# Nanobody replacements against a bacterial PIN domain

The target is a bacterial PIN domain-containing protein. The site is a largely helical surface with adjoining loops, mixing hydrophobic and charged side chains. The binder is a 124-residue nanobody.

Target sequence: MKLLLDTHILIWLIAGSEKLNKTARYAIEDENNSLYFSIASLWEITIKISLGKLELGMSLEQIMTNFILPSGLRILPIHISHLSVLEDLPFHHRDPFDRMLVSQAISESLTLISEDEVFGEYAVKTLW

Starting binder: QVQLQESGGGLVQPGGSLRLSCAASGFRFFVAAMSWVRQAPGEGREWVSGISSTGIVTDYADSVKGRFTIARDNVKNTLYLLMDSLKSDDTAVYYCAKGTGYQPTRDFSEFDSWGQGTQVTVSS

Structure prediction before any mutation:
């Protein structure tokens, strides 16, 4: 499978949090699955850190060097094709970061890992 | 296929040291808590030590606390057990065990994969 992590899943994975359920953990653990996260999620994380709303115990550079690069997680940039999908996307979410993740998952045919049931209202595969 | 391969066992005198390694493959190592479990001849399995997926949390059985150090390298996908001040009671086959969660556990039902083991013998 090609898996796109939502922002909370990425945060919990970095932190080693038990909030990440067994289904998601087994899917992430399986080397036959390709793992992606959006640059939009990294942007959201950076905003939360700068506001003091999120503490990971690591700087952004340390997250990239000590976690992302060794883990084999792939960064999905934002392309115009993703924005074209976003332009026509129904408003089941208000959060611009979540809407970007859905648009990228649809455009790139990714399965979205998220606990948020609202993602199930889009034409996107979800896993939780 | 999950594979765990232990190495570094051997014969050592009391008071000696050994470093065990467990090479992990077939899964993304960094998401799993890991443990060392040992089995002496004629005995049941005894949990020795565990380490969280991130390596931040470690736990030890009282019988080895202060003498053994668990560590992991998530870049090399390797689990370690540094054993110091070895005693004859430490003679056992040592197994690497993969947990189903992110935190160490002493509950053997929460281990989903095991290595084949490496023999440690401490004799005078």
């Amino acid at each position: 499978m090609k898996l796109l992590l939502d922002t909370h899943i990425l945060i919990w994975l970095i932190a080693g949090s038990e909030k990440l359920n067994k289904t998601a953990r087994y899917a992430i653990e399986d080397e036959n699955n390709s793992l992606y996260f959006s640059i939009a999620s990294l942007w959201e994380i950076t905003i939360k850190i700068s506001l003091g709303k999120l503490e990971l115990g690591m700087s952004l550079e340390q997250i990239m060097t000590n976690f992302i690069l060794p883990s084999g997680l792939r960064i999905l940039p934002i392309h115009i094709s993703h924005l074209s999908v976003l332009e026509d996307l129904p408003f089941h979410h208000r959060d611009p970061f979540d809407r970007m993740l859905v648009s990228q998952a649809i455009s790139e045919s990714l399965t979205l890992i998220s606990e948020d049931e609202v993602f199930g209202e889009y034409a996107v595969k979800t896993l939780w | 296929q999950v594979q765990l391969q232990e190495s570094g066992g051997g014969l050592v005198q009391p008071g000696g040291s050994l470093r065990l390694s467990c090479a992990a493959s077939g899964f993304r190592f960094f998401v799993a808590a890991m443990s060392w479990v040992r089995q002496a001849p004629g005995e049941g399995r005894e949990w020795v030590s565990g380490i969280s997926s991130t390596g931040i949390v470690t736990d030890y059985a009282d019988s080895v606390k202060g003498r053994f150090t668990i560590a992991r390298d998530n870049v090399k996908n390797t689990l370690y057990l540094l054993m110091d001040s070895l005693k004859s009671d430490d003679t056992a086959v040592y197994y690497c065990a993969k947990g189903t969660g992110y935190q160490p556990t002493r509950d053997f039902s929460e281990f989903d994969s095991w290595g084949q083991g490496t023999q440690v013998t401490v004799s005078s």

All structures and outcomes here are computed, so each change in binding is a prediction rather than a measurement. Numbering is sequential along each chain and follows no antibody scheme. Each mutant is compared with the parent, meaning the best design so far.

## Mutant 1: F30W/Y102E

The binder's Phe30, in CDR1, rests on target Phe67 and Ser71. Its Tyr102, in CDR3, lies against target Gly16, Ser17, Glu18, Leu20 and Arg25. With F30W/Y102E, affinity will probably increase, and this mutant becomes the parent.

Trp30 keeps the old contacts, reaches target Leu13, Leu35 and Leu73, and hydrogen-bonds to the Ser71 backbone. Glu102 touches less of the target and sits near the like-charged Glu18, although it gains a backbone hydrogen bond there. The larger ring plausibly fills a hydrophobic patch better, but neither replacement is tested alone.

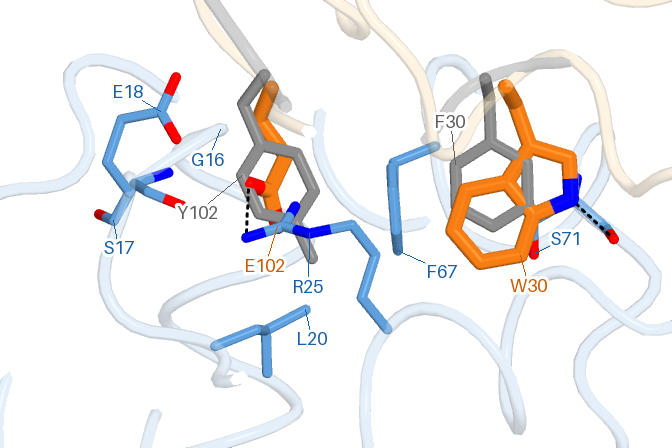
F30W/Y102E, with old side chains in gray, new ones in orange and target residues, including Glu18, Leu20, Phe67 and Ser71, in blue. Each close-up shows one of several predicted models, with close polar atoms joined by dashes; the description keeps to bonds found in a majority of the models.

## Mutant 2: R28N

Arg28, in CDR1, hydrogen-bonds to the target backbone at Ile28, Asp30 and Asn33. It also pairs backbone to backbone with target Glu29 and leans on Glu29, Glu31 and Leu35. The R28N mutant's predicted grip is looser than the parent's.

Asn28 loses target Asp30, Asn33 and Leu35, and binder Asp112 loses a hydrogen bond to target Tyr26. Asparagine probably lacks the reach and the array of donors that let arginine bridge several backbone carbonyls.

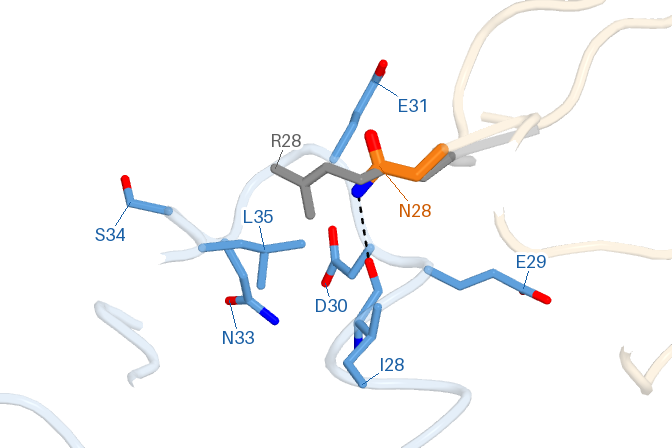
R28N beside target Ile28 through Glu31 and Asn33 through Leu35.

## Mutant 3: T54I

Thr54, in CDR2, only grazes target Leu13 through Gly16. With T54I, the computed affinity falls.

Ile54 settles against target Ala15 and Gly16, while binder Trp30 loses touch with target Leu73. Extra bulk at this edge may disturb more useful packing nearby.

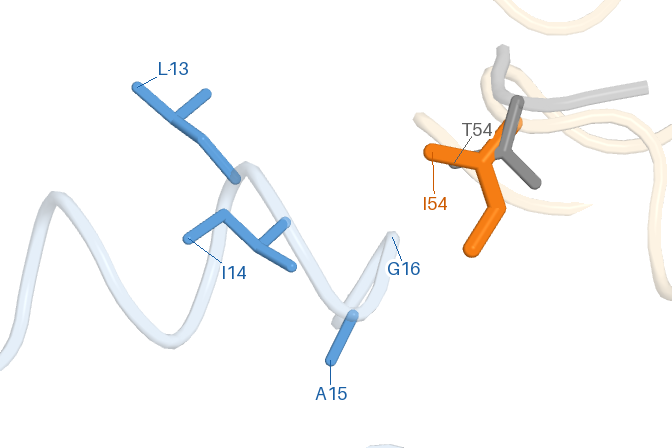
T54I beside target Leu13, Ile14, Ala15 and Gly16.

## Mutant 4: F27L/G101F

Phe27, in CDR1, brushes target Glu29 and Glu31, while Gly101, in CDR3, lightly meets target Glu18 and Arg25. The binder bearing F27L/G101F is predicted to stick far worse than the parent.

No reliable bound structure emerges, so there are no new contacts to inspect. A phenyl ring may not fit where glycine sits, or Phe27 may support the shape of CDR1.

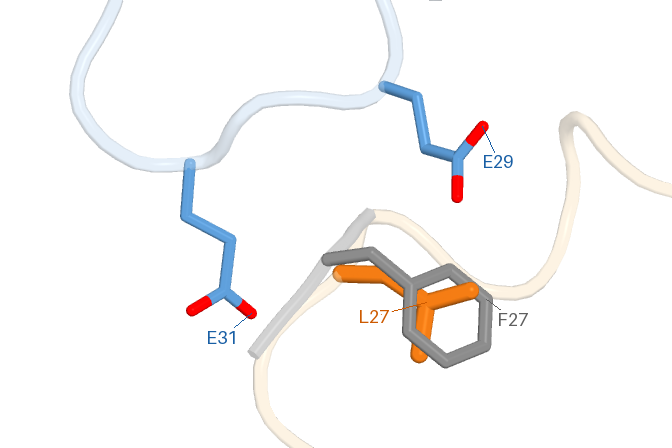
F27L beside target Glu29 and Glu31.

## Mutant 5: G26P

Gly26, in CDR1, makes only glancing contact with target Glu31. Relative to the parent, G26P leaves the modelled association about the same and is not carried forward.

Pro26 is just as peripheral, and binder Val31 loses a contact with target Ile28. The loop apparently tolerates a stiffer backbone here without profiting from it.

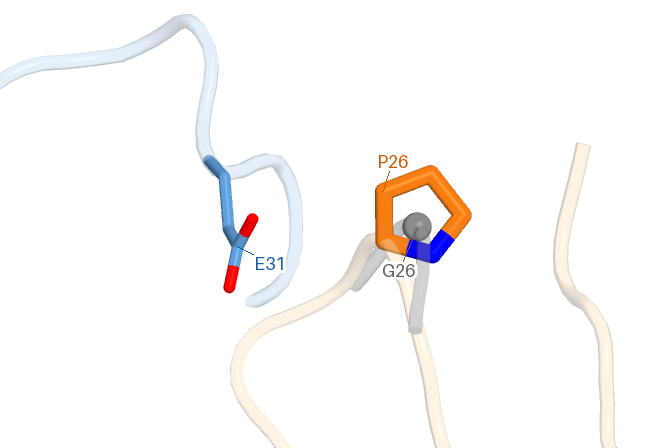
G26P beside target Glu31.

## Mutant 6: R28Q/S53I

The binder's Arg28 holds the target backbone at Ile28, Asp30 and Asn33, whereas Ser53, in CDR2, scarcely reaches target Gly16. The predicted effect of R28Q/S53I on binding is detrimental.

Gln28 keeps the backbone pairing with target Glu29 but loses arginine's other hydrogen bonds, and Ile53 merely skims target Leu13 and Phe67. Some contacts form elsewhere, but the hydrogen bonds to target Ser71 and Tyr26 disappear. The lost bonds are a likely cause, though this pair alone cannot apportion the blame.

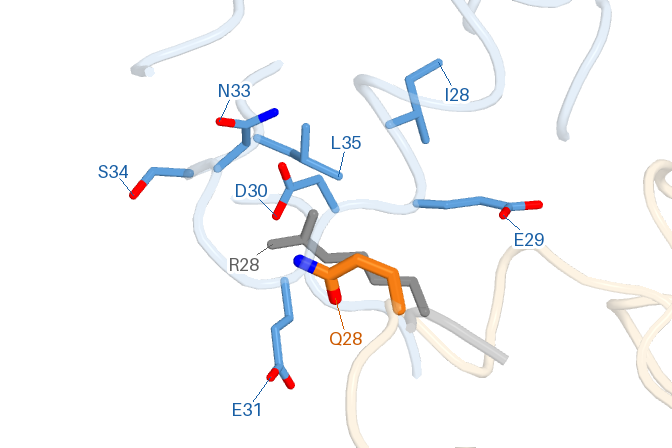
R28Q beside target Ile28, Glu29, Asp30 and Asn33.

## Mutant 7: F27I/S53T

The binder's Phe27 lies at the fringe of target Glu29 and Glu31, and its Ser53 at the fringe of Gly16. With F27I/S53T, affinity is expected to decrease.

The contacts are essentially unchanged and do not explain the result. Both new side chains are beta-branched, which might alter the loops' preferred shapes.

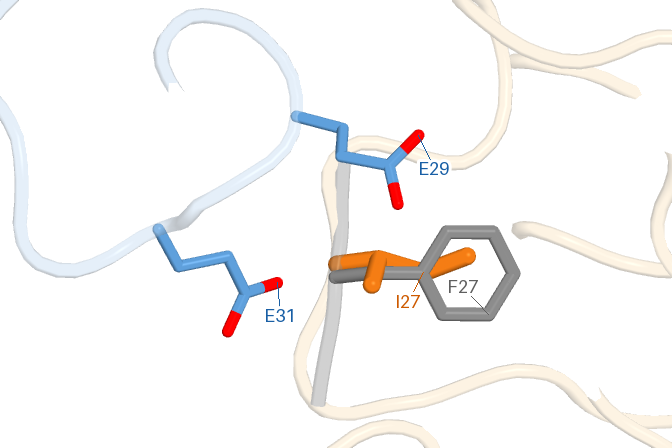
F27I beside target Glu29 and Glu31.

## Mutant 8: D112Y

Asp112, in CDR3, hydrogen-bonds to target Tyr26 and sits near the like-charged Glu29. The D112Y mutant's modelled hold on the target is looser than before.

Tyr112 removes the charge repulsion but hardly touches Tyr26. The lost hydrogen bond seems to outweigh that relief.

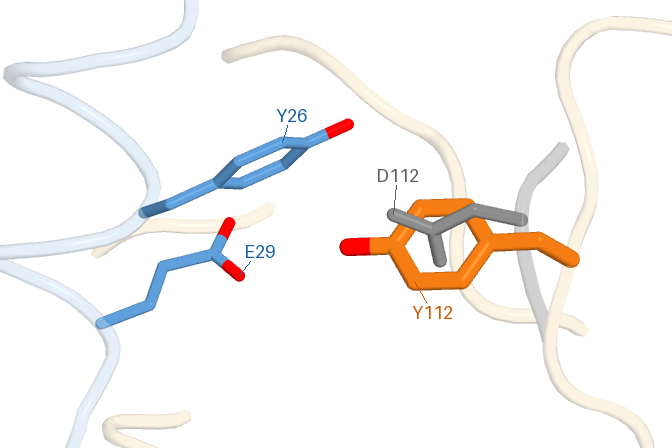
D112Y beside target Tyr26 and Glu29.

## Mutant 9: R28Q

Glutamine again replaces the binder's Arg28, which bridges target Ile28, Asp30 and Asn33, this time with Ser53 unchanged. With R28Q, the predicted affinity falls sharply.

The binder can no longer be placed on the target with confidence. Glutamine is long and polar, but its neutral amide probably cannot stand in for the guanidinium group. The milder loss in mutant 6 suggests that S53I partly compensates in that setting.

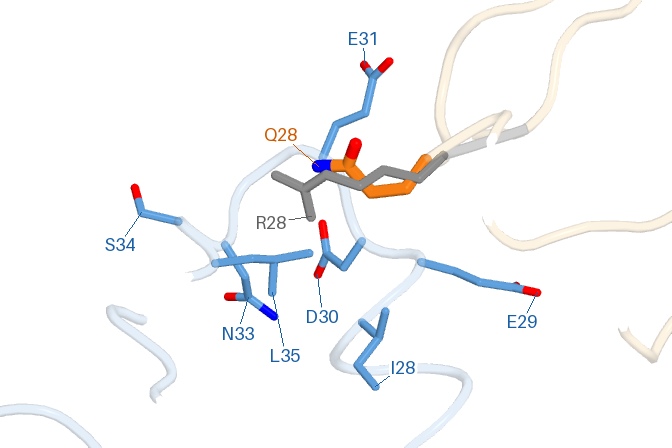
R28Q with target Ile28 through Glu31 and Asn33 through Leu35.

## Mutant 10: K98R/D112E

In CDR3, Lys98 forms a salt bridge with target Glu29, and Asp112 hydrogen-bonds to target Tyr26. The binder bearing K98R/D112E is computed to stick worse than the parent.

Both interactions survive, and Glu112 adds packing against Tyr26 and a salt bridge to target Arg25, so the contacts do not account for the loss. The larger side chains may fit with some strain, even though both charges are conserved.

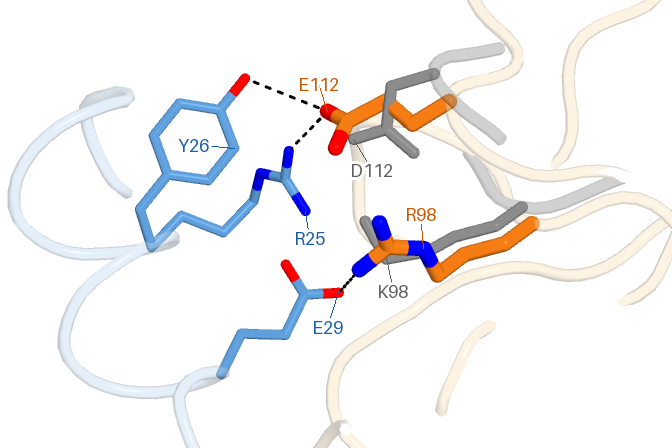
K98R/D112E beside target Arg25, Tyr26 and Glu29.

## Mutant 11: R28V

Besides its hydrogen bonds, the binder's Arg28 lies against target Glu29, Glu31 and Leu35. Relative to the parent, R28V greatly weakens the predicted association.

No dependable complex is obtained. Valine is short and has no side-chain donor, so it presumably cannot secure this stretch of target backbone.

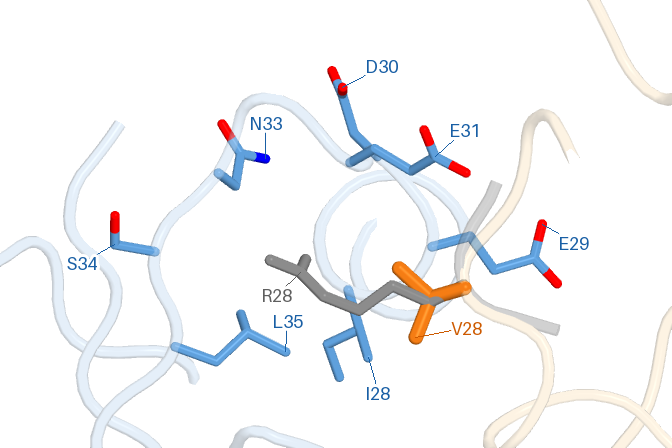
R28V beside target Glu29, Glu31, Asn33 and Leu35.

## Mutant 12: R28Y

Tyrosine, large and able to hydrogen-bond, replaces the binder's Arg28 opposite target Ile28, Asp30 and Asn33. The computed effect of R28Y on binding is strongly detrimental.

The bound arrangement is again uncertain. Size alone seems insufficient, as a rigid ring with one hydroxyl is a poor mimic of a flexible, charged chain.

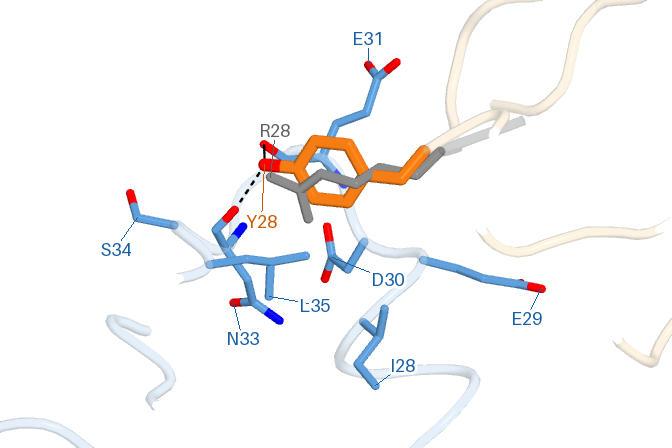
R28Y beside target Ile28, Glu29, Asp30 and Asn33.

## Mutant 13: I56T

Ile56, in CDR2, has no lasting contact with the target. With I56T, affinity is predicted to increase, and this mutant becomes the parent.

Thr56 makes no lasting contact either, so the interface offers no explanation. A smaller, polar residue may suit the binder's own loop better.

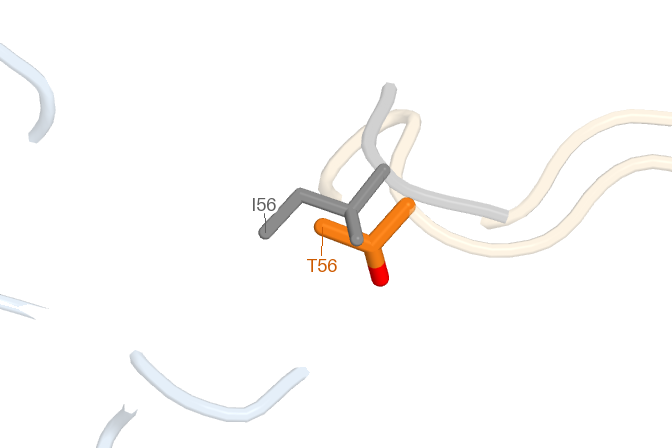
I56T, with no target residue near enough to be drawn.

## Mutant 14: E102M

The binder's Glu102 touches target Gly16 and Leu20 and makes a backbone hydrogen bond to Glu18, whose negative charge lies close to its own. The E102M mutant's predicted grip is tighter than before, and the replacement is kept.

Met102 retains those contacts and adds target Leu13 and Ser17. The backbones of binder Val31, Gly99 and Gly101 also gain hydrogen bonds to target Arg25. A flexible, neutral side chain probably helps both by removing repulsion and by fitting against the leucines.

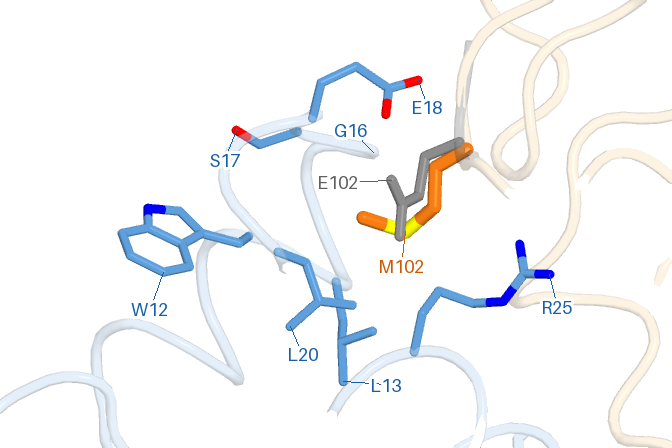
E102M beside target Leu13, Gly16, Ser17, Glu18, Leu20 and Arg25.

## Mutant 15: A32W/D112S

Ala32, in CDR1, just reaches target Arg25, while binder Asp112 hydrogen-bonds to and rests on target Tyr26. With A32W/D112S, the modelled affinity falls steeply.

Trp32 contacts target Arg25 and Tyr26 and hydrogen-bonds to Glu29. However, Ser112 has no steady partner, and binder Val31 loses its hold on Arg25. Crowding by tryptophan, loss of the aspartate, or both could be responsible.

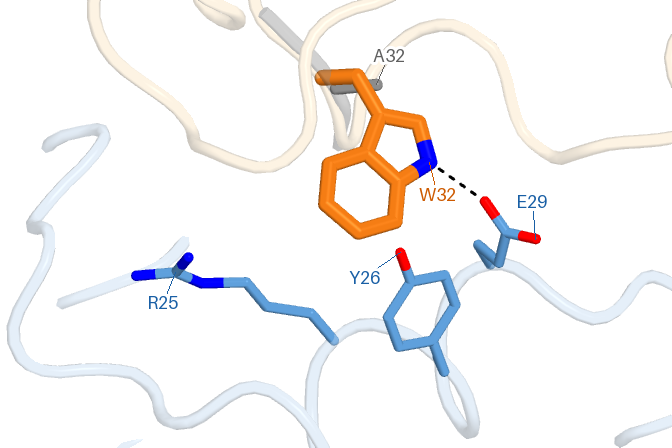
A32W beside target Arg25, Tyr26 and Glu29.

## The resulting design

The best design is mutant 14, which carries F30W/I56T/Y102M relative to the start. It is predicted to bind far better than the starting binder, and its interface is modelled with confidence.

Final binder: QVQLQESGGGLVQPGGSLRLSCAASGFRFWVAAMSWVRQAPGEGREWVSGISSTGTVTDYADSVKGRFTIARDNVKNTLYLLMDSLKSDDTAVYYCAKGTGMQPTRDFSEFDSWGQGTQVTVSS

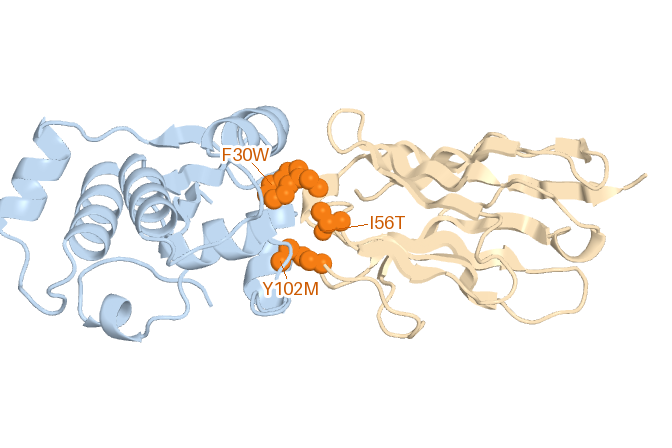
The final complex, with the target in pale blue, the binder in pale orange and the side chains of F30W/I56T/Y102M as orange spheres.

## What this target wants from a binder

The predictions most clearly favor arginine at binder position 28, where it ties together the target backbone at Ile28, Asp30 and Asn33. Asparagine, glutamine, valine and tyrosine all fare worse. The favored designs also put a large aromatic residue, Trp30, against target Leu13, Phe67 and Ser71, although its contribution is never isolated. At binder position 102, hydrophobic methionine is preferred to a negative charge beside target Glu18.

The rest of CDR3 supplies mainly polar contacts. Binder Lys98 pairs with target Glu29, binder Glu110 with target Lys22, and binder Asp112 with target Tyr26, while the backbone of Gly99 through Gly101 holds target Arg25. Away from the interface, threonine is favored over isoleucine at binder position 56.

The predictions argue against isoleucine at 54 and tyrosine at 112, and against the tested pairs that replace Phe27, enlarge Ala32 or Gly101, or lengthen Lys98 and Asp112. Added contacts do not by themselves improve predicted binding, especially when they displace existing ones.